The target is a SiaC family regulatory phosphoprotein domain-containing protein.

Target sequence: MENISIKSSPETPYFPEVNFDSSTGICEIAGESYMEETYKFYLPLTTWIKEYISTIKKSIELNIKLIYLNTSSTKCILDILETLKDYEDDGGQVRVVWYYDKEDPDMIDEVEDFEAESGIKIELHELV

Starting nanobody, numbered sequentially along the chain: QVQLQESGGGLVQPGGSLRLSCAASGSIFLILTMGWYRQAPGKQREQVATIALGGSPNYADSVKGRFTISRDNAKNTVYLQMNSLKPEDTAVYYCNADYLDLSDRSDNSWGQGTQVTVSS

Structure prediction before any mutation:
């Protein structure tokens, strides 16, 4: 399986930057996510994670550096977290880290909602 | 709009090899799935091979073990390495891509096709 690398630019600010690395299991989603074609953007990411789980079966670390999500992106992120929770329940090693802006208290509440709804532990780290 | 340009077709003897390329250009943010389809005279277009953004290929049974699909995401380019070619591989080969454009819209595009002829 190949790595996923998606760059963001000023021309496409509604798509986050993505780096999924199959050799390390380290996955990053960063920036803002408010595109309209949300499912088409996230489906390859969820598919990649499921393939990693079924084939490589090593540890996964998901680093989320999203500073804004629209409603449809929130659902897609939840789907990813639920996929990771299923892997953890099956004995997989999973770590989820959410980097937040200290001056954005609403994001902390959103992460707590993600944790409650998915059932997976999310580590909160301050975005420097 | 996105345009797809195929190349690498031609005339080859049975057992020979060809490598097709397809480059996507235009207002592209991200190419999702790319693939190759073919149509012989009097037949319906059929899928030959597809490749996902993460590199997962899918092949028609008739080409498994002989054809290899790959992609270069930095160049928005898909390749089809065709080995052990047979007369029944003779067709026009079309590139297809699902993509997200720079205006936050999804669409699907076809190339114009490239002729592959396998004959003595």
């Amino acid at each position: 399986m190949e790595n996923i690398s998606i760059k963001s630019s000023p021309e496409t600010p509604y798509f986050p930057e993505v780096n999924f690395d199959s050799s390390t299991g380290i996955c990053e989603i960063a920036g803002e996510s408010y595109m309209e074609e949300t499912y088409k953007f996230y489906l390859p990411l969820t598919t990649w994670i499921k393939e990693y789980i079924s084939t490589i079966k090593k540890s996964i670390e998901l680093n989320i550096k999203l500073i804004y999500l629209n409603t449809s992106s929130t659902k897609c992120i939840l789907d990813i977290l639920e996929t990771l929770k299923d892997y953890e329940d099956d004995g997989g090693q999973v770590r989820v880290v959410w980097y937040y802006d200290k001056e954005d208290p609403d994001m902390i509440d959103e992460v707590e909602d993600f944790e409650a709804e998915s059932g997976i532990k999310i580590e909160l780290h301050e975005l420097v | 709009q996105v345009q797809l340009q195929e190349s690498g077709g031609g005339l080859v003897q049975p057992g020979g090899s060809l490598r097709l390329s397809c480059a996507a250009s235009g207002s592209i943010f991200l190419i999702l799935t790319m693939g190759w389809y073919r149509q012989a005279p009097g037949k319906q277009r059929e899928q030959v091979a597809t490749i996902a953004l993460g590199g997962s290929p899918n092949y028609a049974d008739s080409v498994k073990g002989r054809f290899t699909i790959s992609r270069d995401n930095a160049k928005n380019t898909v390749y089809l390495q065709m080995n052990s070619l047979k007369p029944e591989d003779t067709a026009v080969y079309y590139c297809n891509a699902d993509y997200l454009d720079l205006s936050d819209r999804s669409d699907n595009s076809w190339g114009q096709g490239t002729q592959v002829t396998v004959s003595s």

All structures and effects on binding here are computed predictions, not measured results.

## Mutant 1

With S56E, L100D and D104W in the binder, is binding to the target tightened or loosened?

Prediction: Greatly loosened, by the look of it. The starting design remains the incumbent, the best design so far.

In the incumbent, S56 hydrogen-bonds to target E51, L100 rests against target F15, E37 and F41, and D104 lies along target Y14, M35 and E36. The mutant has no reliable binding position. New negative charges near target glutamates may be at fault, but the three changes cannot be separated.

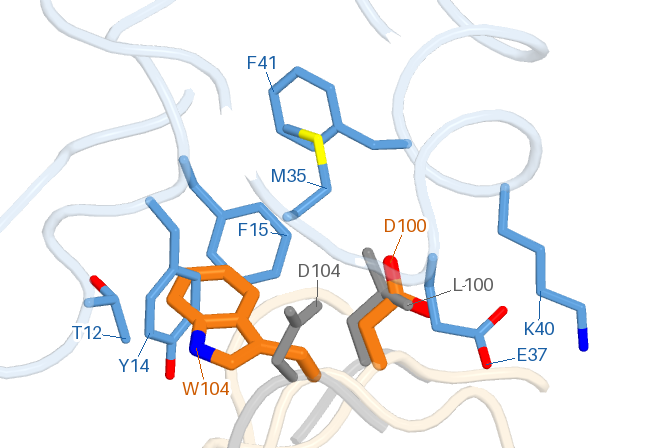
D104W and L100D overlaid on the incumbent's pose, with old side chains gray, new ones orange, and target residues including Y14, F15, E37 and F41 blue. Dashes in these pictures mark polar contacts in a single prediction; only those that persist from model to model count as bonds in the text.

## Mutant 2

Suppose you are deciding whether to order the S106L mutant. Does it bind better or worse than the incumbent?

Prediction: Worse; expected binding drops steeply.

Binder S106, in CDR3, hydrogen-bonds to target E37 and K40. Leucine replaces its small hydroxyl-bearing side chain with a larger hydrocarbon, which probably suits this charged pair poorly. No convincing complex emerges.

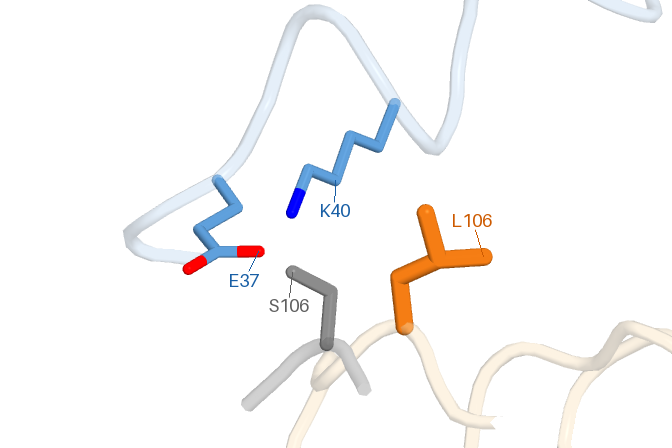
S106L beside target E37 and K40.

## Mutant 3

Is binding better after F29E, or not?

Prediction: It is not; modelled binding is far worse.

The ring of binder F29, in CDR1, nestles among target I6, T12, F15 and F41. With glutamate there, the binder's placement becomes uncertain. The likely cost is trading an aromatic surface for a charge in a mostly nonpolar patch.

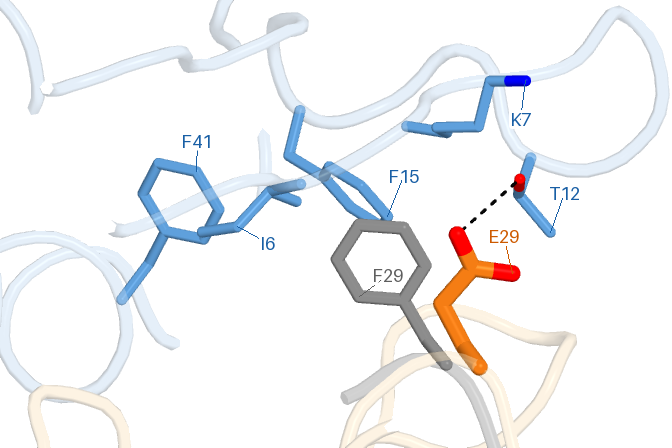
F29E with target I6, T12, F15 and F41.

## Mutant 4

Consider S106D. Does it raise, lower or preserve binding?

Prediction: It is expected to lower it sharply.

Aspartate could in principle pair with target K40, but serine's other hydrogen-bond partner is target E37. Repulsion from that glutamate is a plausible explanation, although the mutant gives no trustworthy structure to check it against.

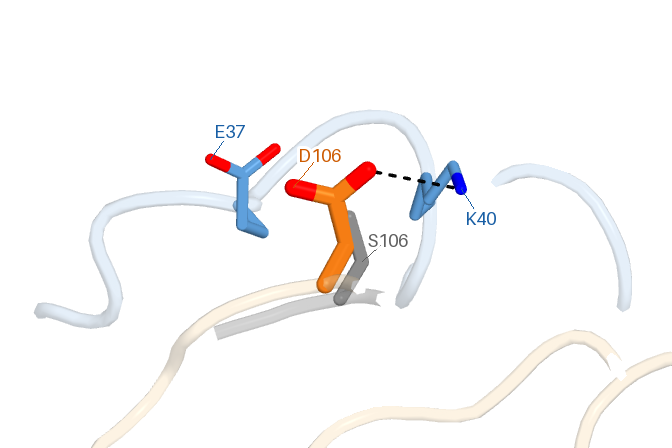
S106D next to target E37 and K40.

## Mutant 5

Do F29I, L102T and S106A together compromise recognition of the target?

Prediction: Yes, computed recognition is severely compromised.

The binder gives up the F29 ring that meets target I6, T12, F15 and F41, and the S106 hydroxyl beside target E37 and K40. L102 bonds to target Y14 through its backbone, which threonine could also do. The mutant does not dock reliably, and no single change can be blamed.

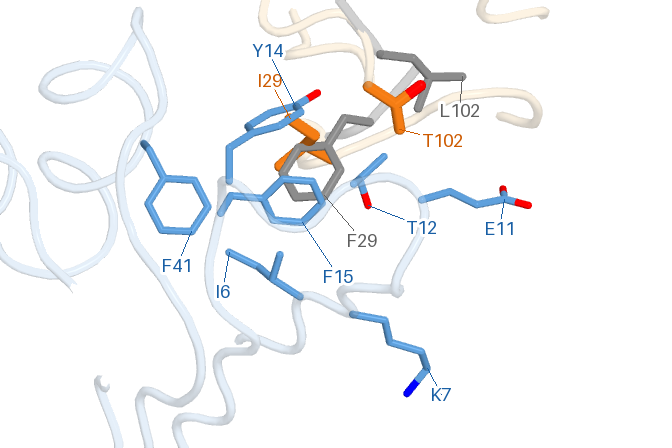
F29I and L102T with target I6, T12, Y14, F15 and F41.

## Mutant 6

What verdict describes the binding consequence of L53F?

Prediction: Decline. The modelled loss is large.

Binder L53, in CDR2, sits against target I4 and P44. Phenylalanine is also hydrophobic, yet it leaves the complex poorly defined. This suggests that shape matters here, and that a rigid ring fits less well than leucine.

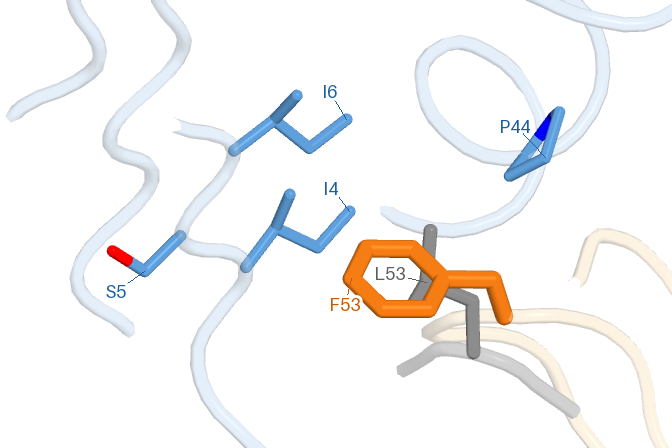
L53F near target I4, I6 and P44.

## Mutant 7

With L100G, is binding tightened or loosened?

Prediction: Much loosened, it appears.

Glycine removes the whole CDR3 side chain that covers target F15, E37 and F41, and no dependable arrangement of the two proteins remains. Lost hydrophobic packing is the likely cause, perhaps compounded by a more flexible loop.

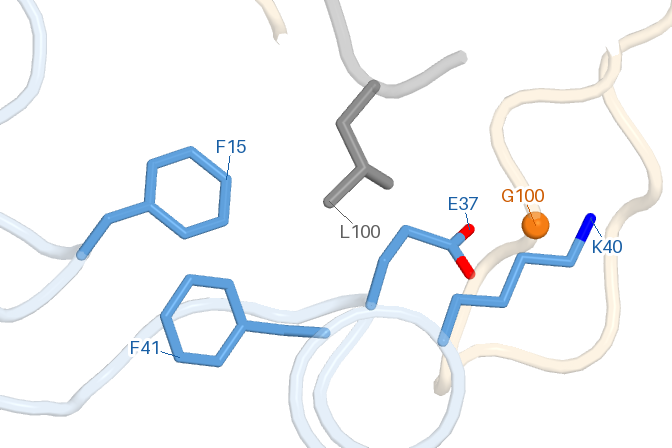
L100G overlaid on the incumbent's pose, with target F15, E37, K40 and F41.

## Mutant 8

You are weighing an order for L100F. Does it bind better or worse than the incumbent?

Prediction: Better; computed binding improves, and the L100F mutant becomes the incumbent.

Binder F100 keeps leucine's contacts with target F15, E37 and F41 and also reaches target K40. A broader aromatic surface probably complements the target's phenylalanines. The gain comes despite lost packing between binder F29 and target F41, binder D104 and target E36, and binder S106 and target E37.

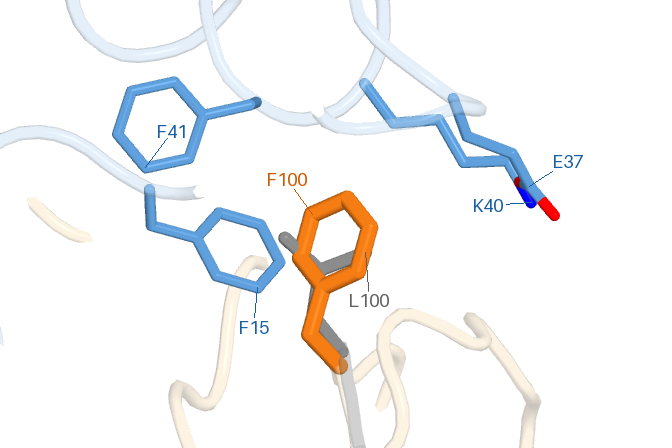
L100F among target F15, E37, K40 and F41.

## Mutant 9

Is binding better after F100I, S103R and D104Y, or not?

Prediction: No, it is expected to be far worse, so the incumbent keeps F100.

Isoleucine removes the ring facing target F15 and F41. Binder S103 only grazes target Y14, while D104 contacts target Y14 and M35 and hydrogen-bonds to the backbone of target E36. Lost aromatic packing and added bulk could both matter, but the mutant's position is too uncertain to tell.

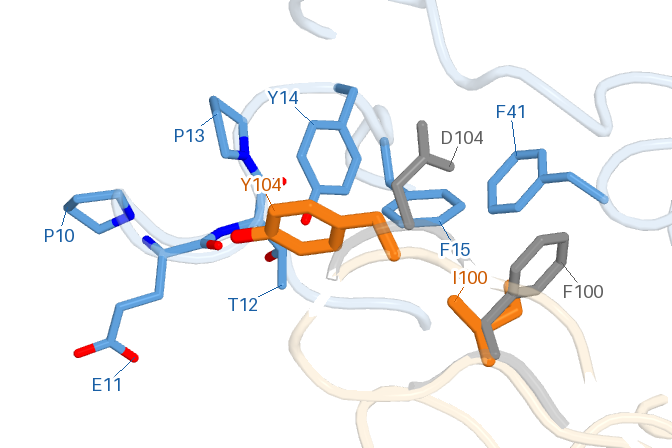
D104Y and F100I overlaid on the incumbent's pose, near target T12, Y14, F15 and F41.

## Mutant 10

Consider F29V, L30V and F100Y together. Do they raise, lower or preserve binding?

Prediction: They lower modelled binding by a wide margin.

Both CDR1 side chains shrink: V29 keeps target F15 but loses I6 and T12, and V30 keeps target I6 but loses F41. Binder Y100 packs against target F15, M35 and F41 and hydrogen-bonds to the target backbone at E36 and E37. Thinner CDR1 packing may outweigh those new bonds, though tyrosine's own effect is not isolated.

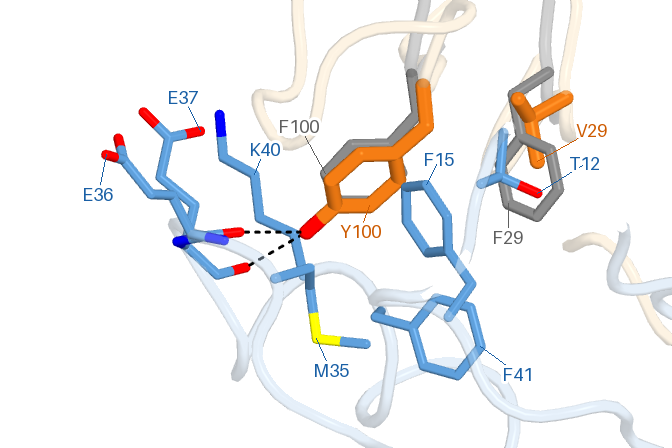
F100Y and F29V with target T12, F15, M35, E36, E37 and F41.

## Mutant 11

Do D98E, F100L and S106T compromise recognition of the target?

Prediction: Yes, recognition is expected to suffer badly.

Binder E98 forms a salt bridge with target K40, where D98 has no consistent contact. However, L100 loses the ring's contact with that lysine, and T106 leans on it without serine's hydrogen bond, while still bonding to target E37. Undoing the favorable L100F probably contributes, but the other changes may share the blame.

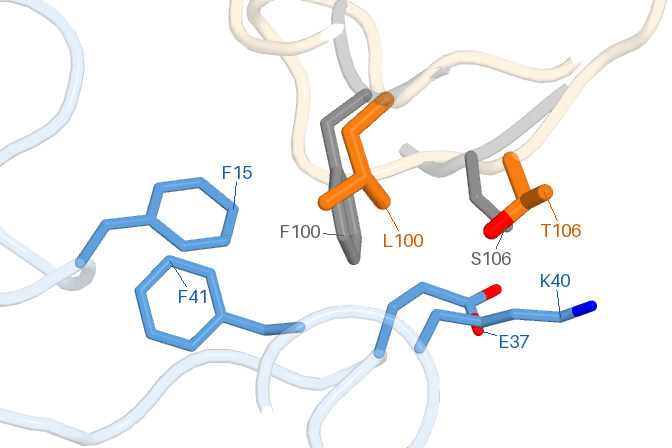
F100L and S106T with target F15, E37, K40 and F41.

## Mutant 12

What is the binding consequence of S106L now that the binder carries F100?

Prediction: Decline.

This time the modelled complex shows what leucine does. It touches target E37 and K40 but makes neither of serine's hydrogen bonds, while binder D104 gains contact with target F15. As with Mutant 2, the charged pair seems to prefer a small polar partner.

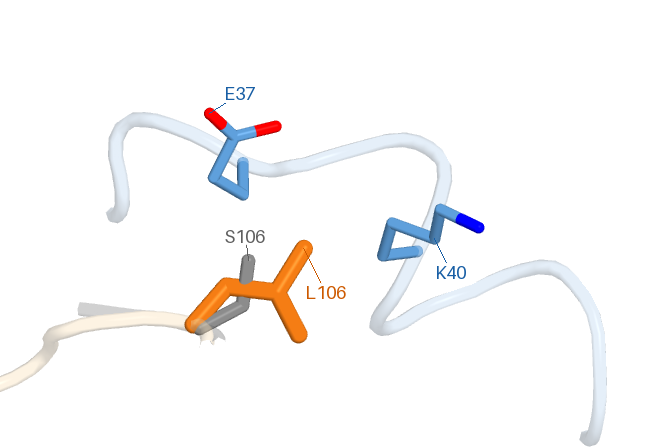
S106L alongside target E37 and K40.

## Mutant 13

With G55Y, is binding tightened or loosened?

Prediction: Loosened, by the look of it.

Binder G55, in CDR2, merely brushes target E2. Tyrosine reaches target T47 and E51, but neighboring binder L53 loses contact with target P44. The large ring may shift the loop unfavorably, though the contacts alone do not establish why.

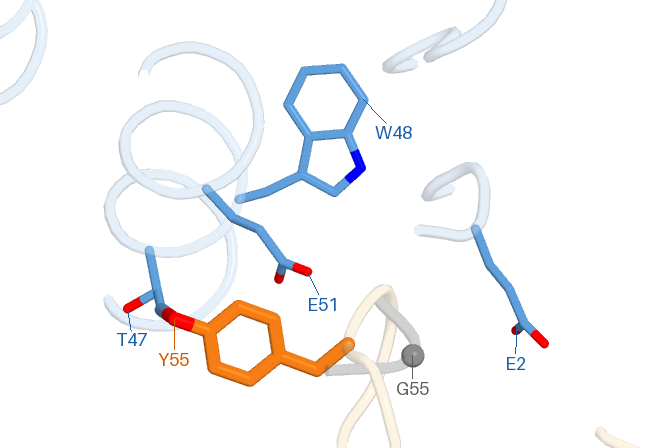
G55Y with target E2, T47, W48 and E51.

## Mutant 14

If you order G55A, should you expect it to bind better or worse than the incumbent?

Prediction: Better; modelled binding improves. The new incumbent carries G55A and L100F.

Binder A55 makes only glancing contact with target M1 and E51, while over in CDR3, D98 gains a salt bridge with target K40. Binder L53 again loses target P44, so that loss alone cannot explain the tyrosine result. A methyl group may steady the loop without crowding it, but alanine's own contacts explain little.

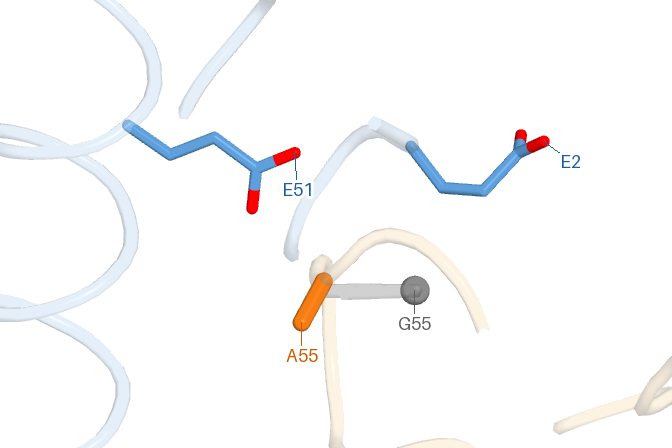
G55A near target E2 and E51.

## Mutant 15

Is binding better after D104E, or not?

Prediction: Not better; computed binding is about the same, and the change is not kept.

Binder D104 lies against target Y14 and M35 and hydrogen-bonds to the backbone of target E36, close to that residue's negative charge. E104 instead contacts target T12, Y14 and F15 and bonds to the backbone of Y14. One set of interactions seems to be worth roughly the other.

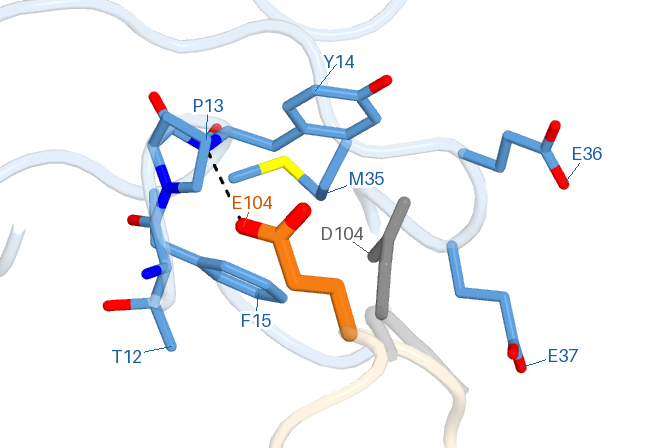
D104E with target T12, Y14, F15, M35 and E36.

## Mutant 16

Consider T33E, L102M and D104G. Do they raise, lower or preserve binding?

Prediction: They raise expected binding, and all three join the incumbent.

Binder M102 settles against target E11 and T12, which leucine scarcely reaches. G104 gives up aspartate's contacts but also removes a negative charge near target E36. Binder position 33 has no lasting target contact before or after. Elsewhere, binder L53 regains target P44, framework R71 forms a salt bridge with target E2, and S56 loses its bond to target E51. Better packing and less repulsion are plausible reasons, but no change can be credited alone.

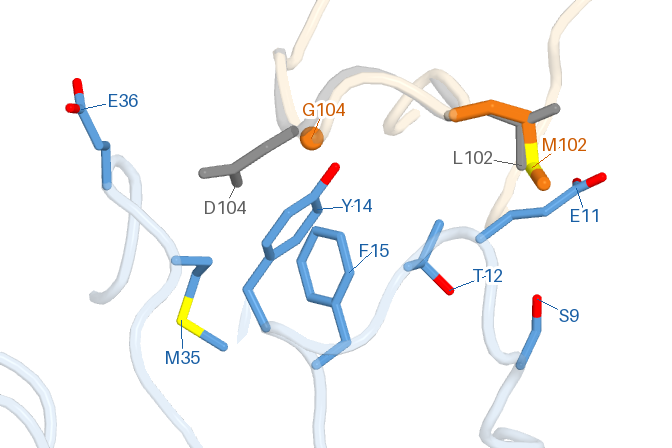
D104G and L102M with target E11, T12, Y14, F15 and E36.

## Mutant 17

Does G54Y compromise recognition of the target?

Prediction: Yes, modelled recognition is heavily compromised, and the incumbent stands.

Binder G54 makes a backbone-to-backbone hydrogen bond with target E2. Tyrosine replaces this with packing against target E2 and I4. Binder L53 loses target I4 and I6, and L30 loses target I6, although F100 gains target M35. Glycine probably allows a close approach of CDR2 that the ring prevents.

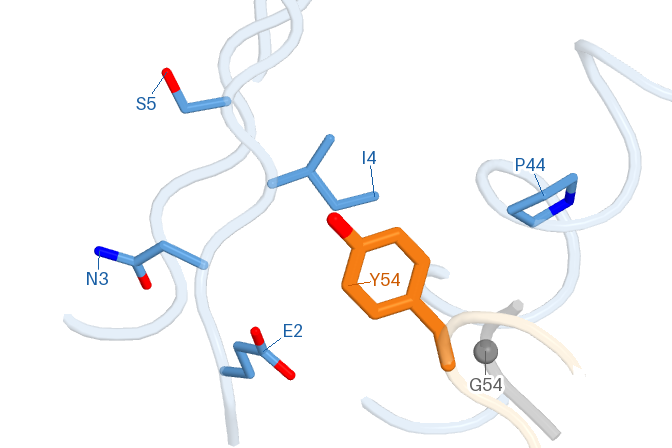
G54Y with the incumbent overlaid on the mutant's pose, near target E2, I4 and P44.

## What the predictions favor

The best design is Mutant 16, which carries T33E, G55A, L100F, L102M and D104G. It is predicted to bind far better than the starting nanobody, and its interface is modelled with confidence.

Final sequence: QVQLQESGGGLVQPGGSLRLSCAASGSIFLILEMGWYRQAPGKQREQVATIALGASPNYADSVKGRFTISRDNAKNTVYLQMNSLKPEDTAVYYCNADYFDMSGRSDNSWGQGTQVTVSS

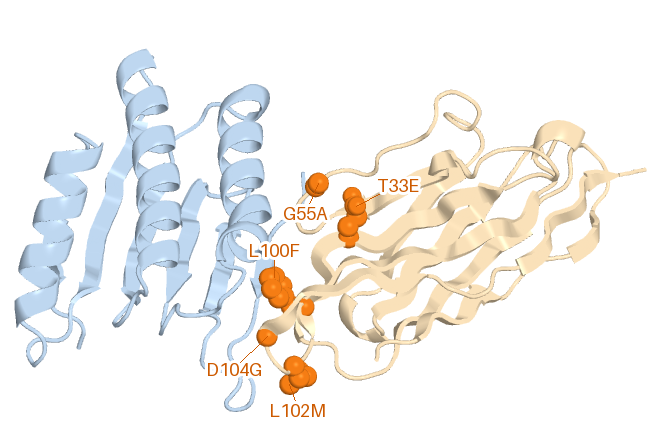
The whole final complex, with the target pale blue, the binder pale orange and side chains that differ from the start as orange spheres.

The predictions favor a hydrophobic center, with binder F29, L30, L53 and F100 covering target I4, I6, F15, F41 and P44. Shape matters within it: phenylalanine outperforms leucine at binder position 100, while the reverse holds at 53.

Around that center, they favor glycine at binder position 54 for the backbone bond to target E2, alanine at 55, and serine at 106 beside target E37 and K40. Binder R71 and D98 add salt bridges to target E2 and K40, respectively. Binder E33, M102 and G104 are supported only as a group.

The changes to avoid in the binder, on these predictions, are a negative charge at 29, removal of the side chain at 100, large aromatic rings at 53 through 55, and leucine or aspartate at 106.